Designing an antibody Fv against a HigB family toxin

The target is a HigB family toxin of a type II toxin-antitoxin system from Comamonadaceae.

Target sequence: MLLLGKLRLDVFVQENEDARAPIGAWRMEAEEAQWTGPVEVRASFVDAVIEGGQILFTMNRIYKLKVKAEYRGGVLLVERVWKQVGQTSARARARSKA

Starting Fv, with heavy (HC) and light (LC) chains each numbered sequentially: VH: EVQLVQSGAEVKKPGESLKISCKASGYSSTNYYIGWVRQMPGKGLEWMGIIFMGSSTTRYSPSFQGQVTISADKSISTAYLQWSSLKASDTAMYYCARALSGLFYFDYWGQGTLVTVSS VL: DIQMTQSPSSLSASVGDRVTITCQASQDIFGLLNWYQQKPGKAPKLLIYDATSLQTGVPSRFSGSGSGTDFTLTISSLQPEDIATYYCQQDYLIPLPTFGQGTKVEIK

Modelled complex:
Amino acid sequence: MLLLGKLRLDVFVQENEDARAPIGAWRMEAEEAQWTGPVEVRASFVDAVIEGGQILFTMNRIYKLKVKAEYRGGVLLVERVWKQVGQTSARARARSKA
Amino acid sequence: EVQLVQSGAEVKKPGESLKISCKASGYSSTNYYIGWVRQMPGKGLEWMGIIFMGSSTTRYSPSFQGQVTISADKSISTAYLQWSSLKASDTAMYYCARALSGLFYFDYWGQGTLVTVSS
Amino acid sequence: DIQMTQSPSSLSASVGDRVTITCQASQDIFGLLNWYQQKPGKAPKLLIYDATSLQTGVPSRFSGSGSGTDFTLTISSLQPEDIATYYCQQDYLIPLPTFGQGTKVEIK
């Protein structure tokens, strides 16, 4: 996939060093992938939450990456990347234990 | 409760230096930026730059790069905005505000510091 | 640079009126648009992030909509305490998040 908005990832990993490896691994897999729909995304990232063209990835249980997918054009846009702080949802905790 | 408390109003002359402060409390500042926003009299909001409170890494708007210095003392959760030589055109209200690392919108704001620069 | 243009520059409305403020970006910002309220003599306050998400503690009469380049803030029933200047902000293009010029809302 062609990855747009990469500057957000670069800025984030400079501020969150322990996110560097998992975001780097995600980026390599996403850039090499030819995803045509949600089935292929979940085959690579089983915990991905997908609604329409929006995909939420979770890394190291606390790093959230929100991406818009344009499957027809083979494009991914990084919309948001952040660290879950202050309030961890019960669903997010359940995933981290599983 | 989340609070950003700014230093008091300043009256200065052109050519003087100034350092204003923004003290954060009520949350762990290490995962947040403190950003600075200028509002000239009767004008809108201008994004000046941010500092990441976890590492003191700064990012500036191109319009403010080299015009001001943003810094922090992480031990007291305080960010600073500094001029080496004030101009009359620096007369404005200056707000600090916080944003979560990776996000660039401000969820909590300080009360503002009025800086007046006149001969 | 992404220019943010708000319309109208100012408006007057009666209590209970539906108020609509628009914000236009000079290019697609992919829904990365935020709205702030600044009451007279006060600091700005976040109302809406990511075009449609209501910030905690903001009254439900405020809503956001739009996509691409065109975005709207709606106040469903204007209250006296809603006298303020409203600003949109894009944060798609970093390090250059930019604000709109503001829309001043007054009561008739």

Nothing here was measured: every structure and every effect on binding is a computational prediction.

What does HC F104L/LC D91E do to the starting design? The pair is predicted to weaken binding. In CDR-H3, HC F104 grazes target R8 and V11, and the smaller leucine loses that touch. In CDR-L3, LC E91 keeps the aspartate's backbone hydrogen bond to target R8 and its salt bridge with R80, and adds packing against R80. Either the missing ring or the longer acid could be responsible. The starting design remains the running best.

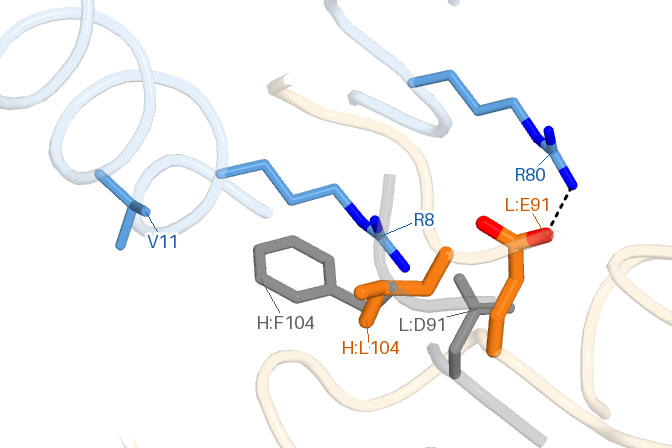
HC F104L/LC D91E is shown with target R8, V11 and R80, with old side chains in gray, new ones in orange and target residues in blue. Each close-up shows one of several predicted models, with close polar atoms joined by dashes; the description keeps to bonds found in a majority of the models.

How does LC L32A, in CDR-L1, fare? Predicted affinity decreases, and the leucine stays. LC L32 rests against target E79 and R80, whereas alanine only just reaches R80. Charged side chains have nonpolar stems, and leucine probably helps by covering them.

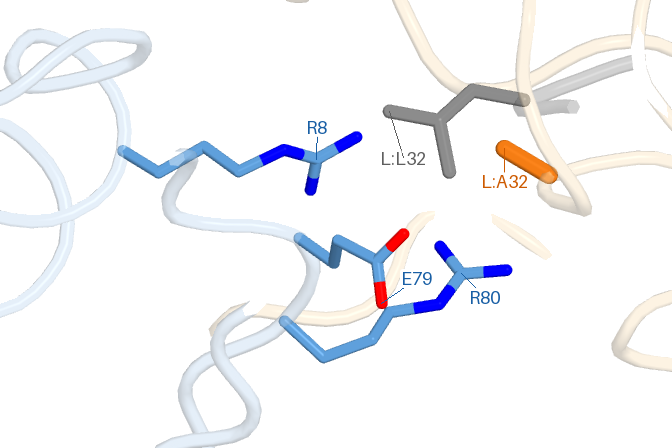
LC L32A is shown with target R8, E79 and R80.

What happens with LC F30W/G31S in the same loop? This candidate is expected to enhance affinity and becomes the running best. LC F30 packs against target L77, while the broader tryptophan ring also reaches K68 and E70. LC S31 brushes target E79, where glycine had no lasting contact. The wider aromatic surface is a plausible source of the gain, although the two mutations are not separated.

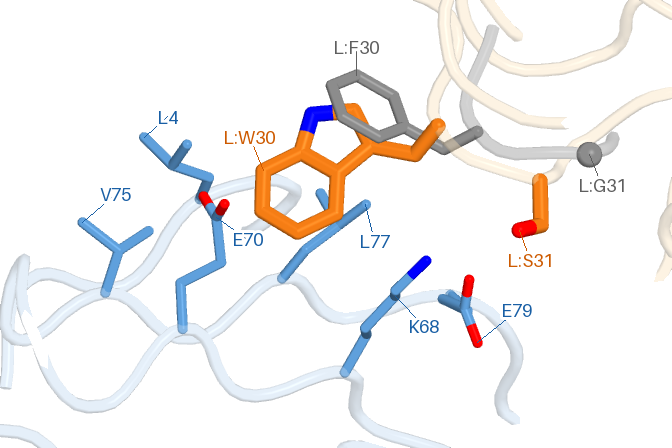
LC F30W/G31S is shown with target K68, E70, L77, E79 and their neighbors.

What follows from LC P95F in CDR-L3? Predicted affinity increases, so the mutation joins LC F30W/G31S in the running best. The proline lies against target L7, and the phenylalanine lies against V11 instead. Elsewhere, HC L103 gains a backbone hydrogen bond to target R80 and LC D91 gains a salt bridge with target R8, while HC N31 loses its packing against target V85. The ring may suit this nonpolar part of the target helix, and removing proline may also let the loop settle differently.

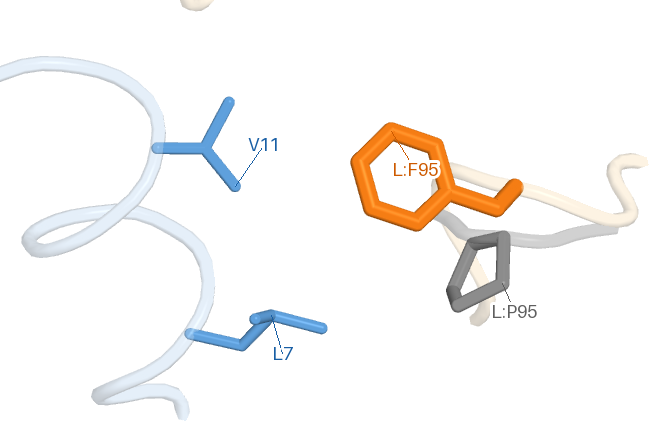
LC P95F is shown with target L7 and V11.

How does the design respond to HC G102N/Y105T in CDR-H3? The pair is predicted to weaken binding greatly and is dropped. HC G102 sits close to target R8, F12, E15, R80 and V81, and HC Y105 packs against target R80. The candidate cannot be placed reliably on the target, so its contacts are unknown. Asparagine may crowd a space that fits glycine, and threonine may be too short to replace the ring beside the arginine.

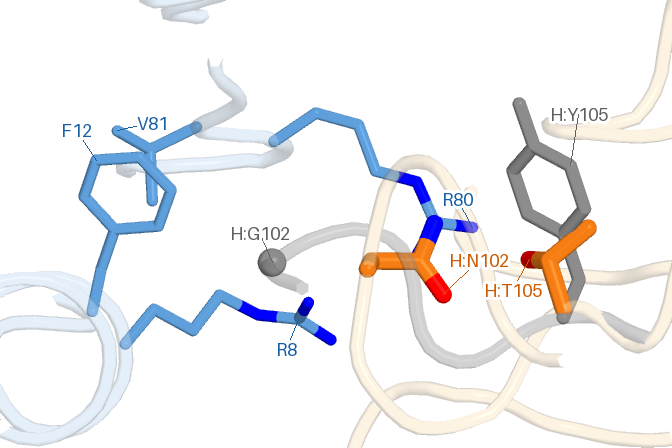
HC G102N/Y105T is laid onto the earlier design's pose, with target R8, F12, R80 and V81.

What about HC L103I, also in CDR-H3? Predicted affinity is essentially unchanged, and leucine is retained. Both residues pack against target R80 and W82 and make a backbone hydrogen bond to R80, so either nonpolar shape seems to serve. A new hydrogen bond between the backbones of HC G102 and target V81, along with packing of LC W30 against target V75, brings no clear benefit.

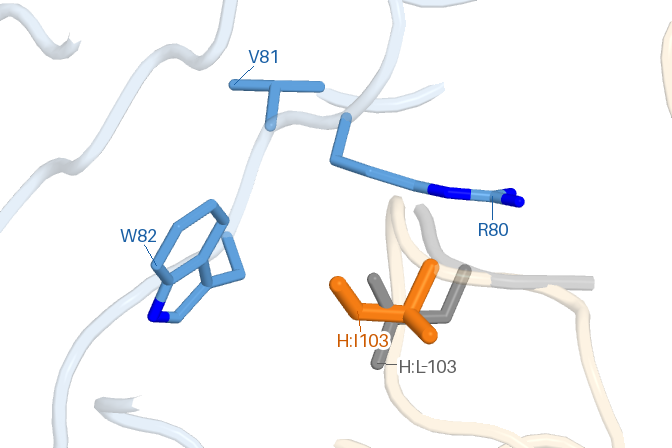
HC L103I is shown with target R80, V81 and W82.

What is the effect of HC F52S in CDR-H2? It is expected to reduce affinity sharply, so phenylalanine stays. The ring packs against target E15, which serine scarcely reaches. HC L103 also loses its backbone hydrogen bond to target R80. New packing of HC N31 against target V85 and LC I94 against target V11 does not compensate. A small polar residue probably leaves too little nonpolar bulk beside the glutamate's stem.

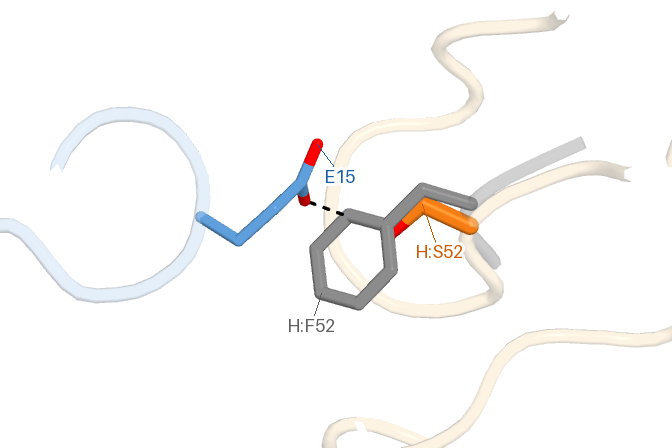
HC F52S is shown with target E15.

Does HC N31S, in CDR-H1, change anything? Binding is predicted to stay about the same, and the mutation is not kept. The asparagine only skims target V85, and serine makes no persistent contact, so there appears to be little to lose here.

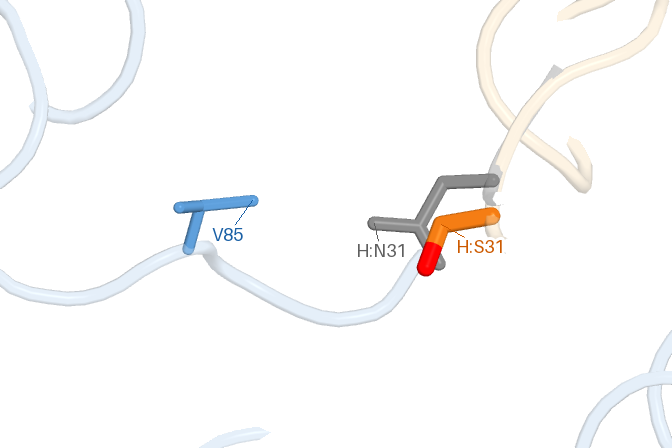
HC N31S is shown with target V85.

What comes of HC L100Y/LC W30F? Predicted affinity holds about level, leaving the running best as it is. In CDR-H3, HC Y100 keeps the leucine's packing against target W82, extends it to K83 and hydrogen bonds to the K83 backbone. In CDR-L1, the return to phenylalanine keeps contact with target L77 but gives up K68 and E70. A gain on one chain may offset a loss on the other, or both effects may be small.

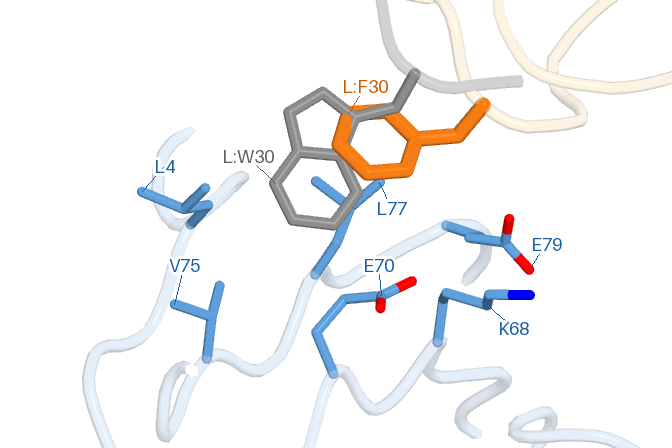
LC W30F is shown with target K68, E70, L77 and their neighbors.

How does HC S101Y/LC S31Y compare? Predicted affinity decreases steeply, and both serines stay. HC S101, in CDR-H3, hydrogen bonds to target E15 and N16, while LC S31, in CDR-L1, lightly touches target K68 and E79. The candidate has no dependable bound structure. A bulky tyrosine might not fit where HC S101 makes its hydrogen bonds, but the LC mutation could contribute too.

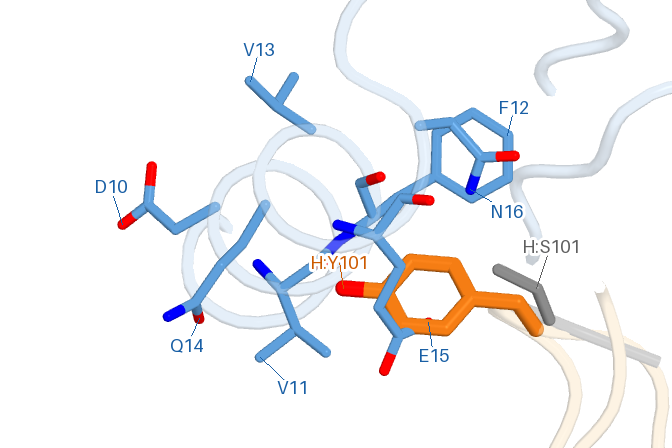
HC S101Y is laid onto the earlier design's pose, with target residues D10 through N16.

And what does LC S31D do? It is expected to leave affinity much the same and is not carried forward. Where serine only brushes target K68 and E79, aspartate forms a salt bridge with K68 but brings its negative charge close to E79. Attraction and repulsion may roughly cancel. LC W30 also picks up packing against target V75.

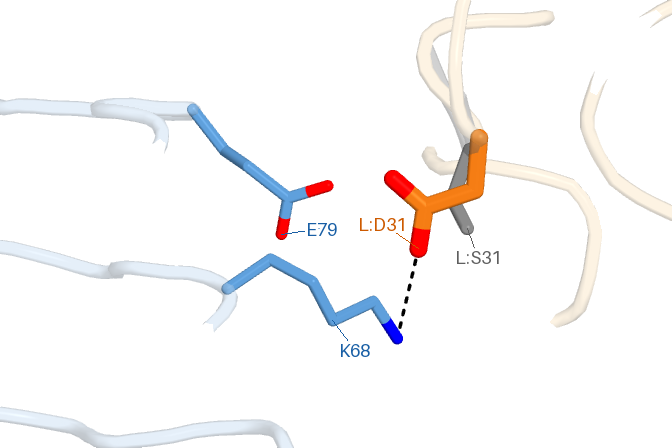
LC S31D is shown with target K68 and E79.

Where does HC F104W/LC N34Q lead? Predicted binding hardly moves, and the running best stands. In CDR-H3, tryptophan packs against target V11, where phenylalanine only grazes R8, V11 and R80. In CDR-L1, the longer glutamine turns a faint contact with target R80 into a hydrogen bond. However, LC D50 in CDR-L2 stops packing against that arginine, so the candidate may simply trade one interaction for another.

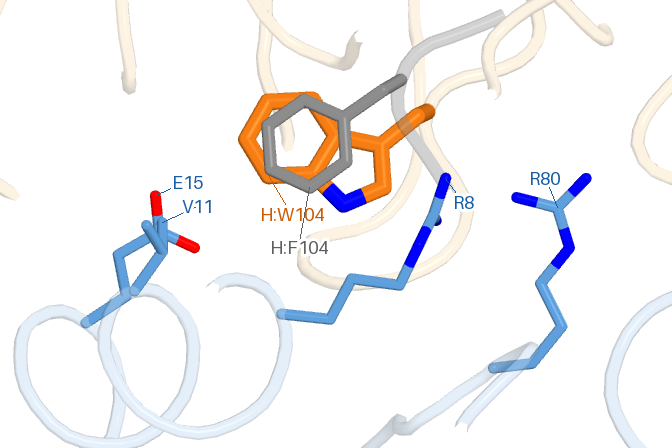
HC F104W is shown with target R8, V11, E15 and R80.

What results from LC N34I/I94E? The pair is predicted to weaken binding substantially and is discarded. LC I34, like the asparagine, has only a glancing contact with target R80. In CDR-L3, LC E94 keeps the isoleucine's packing against target L7 and R8, adds G5 and hydrogen bonds to the R8 backbone. HC F104, LC W30 and LC Y92 gain packing against target R8, V75 and L77, respectively. Meanwhile, HC L103 loses its backbone hydrogen bond to target R80 and its packing against W82, and LC D50 no longer packs against target R80. Disturbance around that arginine, or the cost of partly burying a glutamate, may outweigh the gains, but neither mutation is tested alone.

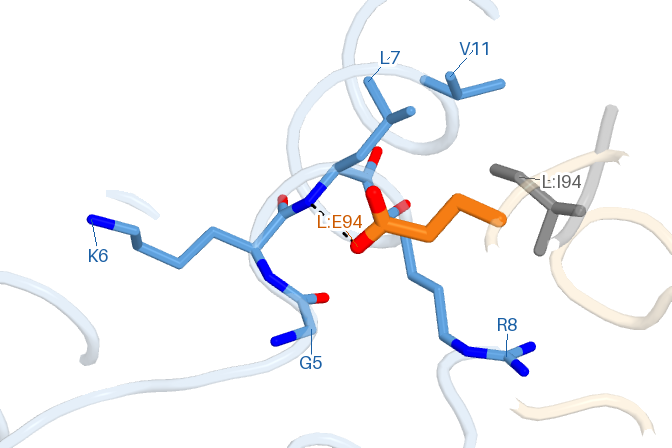
LC I94E is shown with target G5, K6, L7, R8 and V11.

How does HC Y33Q, in CDR-H1, turn out? Predicted affinity is roughly unchanged, and tyrosine is retained. The tyrosine packs against target E15 and hydrogen bonds to it, while glutamine has no stable contact. HC S101 also loses its hydrogen bond to target E15, and HC L100 its packing against target W82. New contacts may compensate: HC N31 and HC S55 hydrogen bond to target N16 and Q14, respectively, and HC F52 packs against target V11.

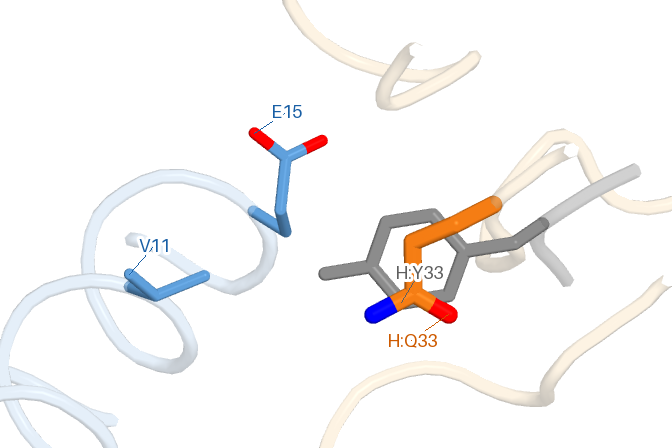
HC Y33Q is shown with target V11 and E15.

What does HC F52L do in CDR-H2? It is expected to have little effect on affinity, so the running best keeps phenylalanine. Leucine preserves the packing against target E15. Around it, HC R59 gains a salt bridge with target E15, LC I94 gains packing against target V11, LC W30 exchanges target K68 for L4, and HC L103 loses its backbone hydrogen bond to target R80. Taken with the serine result, this suggests that HC position 52 needs nonpolar bulk but not necessarily a ring.

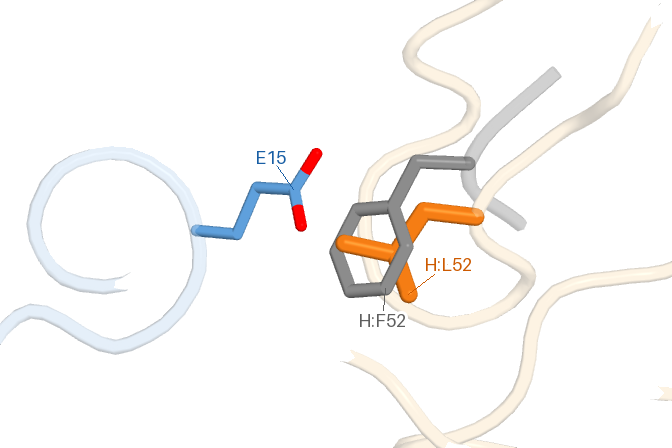
HC F52L is shown with target E15.

What difference does LC Y92H make in CDR-L3? It is predicted to strengthen binding and enters the running best. Tyrosine lightly touches target R8 and L77, and histidine only grazes R8, so the residue's own contacts do not explain the gain. Nearby, LC I94 adds packing against target V11, and LC W30 shifts from target K68 to L4. The effect may be indirect, although the same shifts accompany HC F52L without a net benefit.

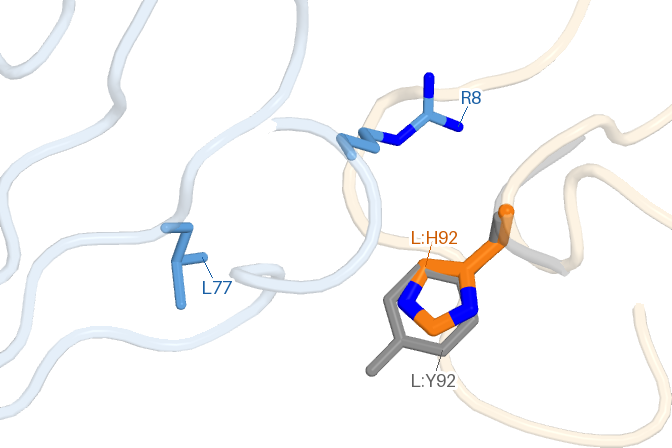
LC Y92H is shown with target R8 and L77.

The best design overall carries LC F30W/G31S/Y92H/P95F with an unchanged HC. Its predicted affinity is far higher than that of the starting design, and its interface is modelled with confidence.

Final Fv: VH: EVQLVQSGAEVKKPGESLKISCKASGYSSTNYYIGWVRQMPGKGLEWMGIIFMGSSTTRYSPSFQGQVTISADKSISTAYLQWSSLKASDTAMYYCARALSGLFYFDYWGQGTLVTVSS VL: DIQMTQSPSSLSASVGDRVTITCQASQDIWSLLNWYQQKPGKAPKLLIYDATSLQTGVPSRFSGSGSGTDFTLTISSLQPEDIATYYCQQDHLIFLPTFGQGTKVEIK

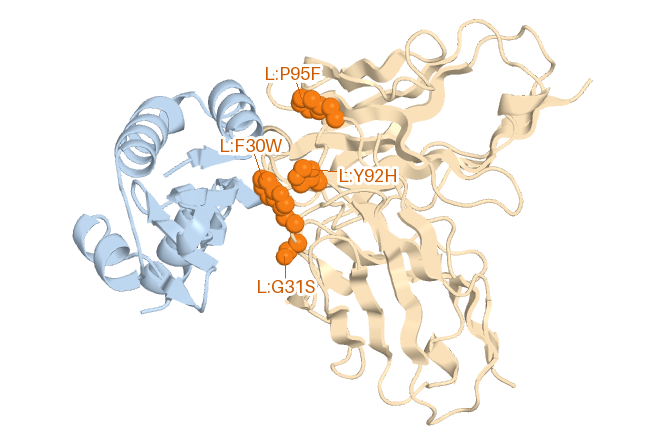
The whole final complex is shown with the target in pale blue, the binder in pale orange and the side chains that differ from the start as orange spheres.

Against this target, the predictions favor broad side chains over the strands and nonpolar cover along the helix. On the strands, LC W30 spans target L4, L77 and E79, though its benefit is seen only together with LC S31. Leucine is preferred to alanine at LC position 32, and leucine or isoleucine at HC position 103 covers target R80 and W82, with HC L100 against target W82 and V85. On the helix, LC I94 lies against target L7, R8 and V11, and LC F95 adds a ring beside V11. In the same binder loop, histidine is favored over tyrosine at LC position 92, for unclear reasons.

The favored design also meets the target's basic residues with acids: LC D50 pairs with target K66 and R80, and LC D91 with target R8 and R80. Target E15 is best served by a bulky nonpolar residue at HC position 52, and it receives hydrogen bonds from HC S101 and the more replaceable HC Y33.

The predictions argue against small side chains at HC position 52 or LC position 32. With less certainty, since these mutations come in pairs, they also discourage enlarging HC S101 or G102, shrinking HC F104 or Y105, lengthening LC D91, placing tyrosine at LC position 31, and combining a nonpolar LC position 34 with an acidic LC position 94.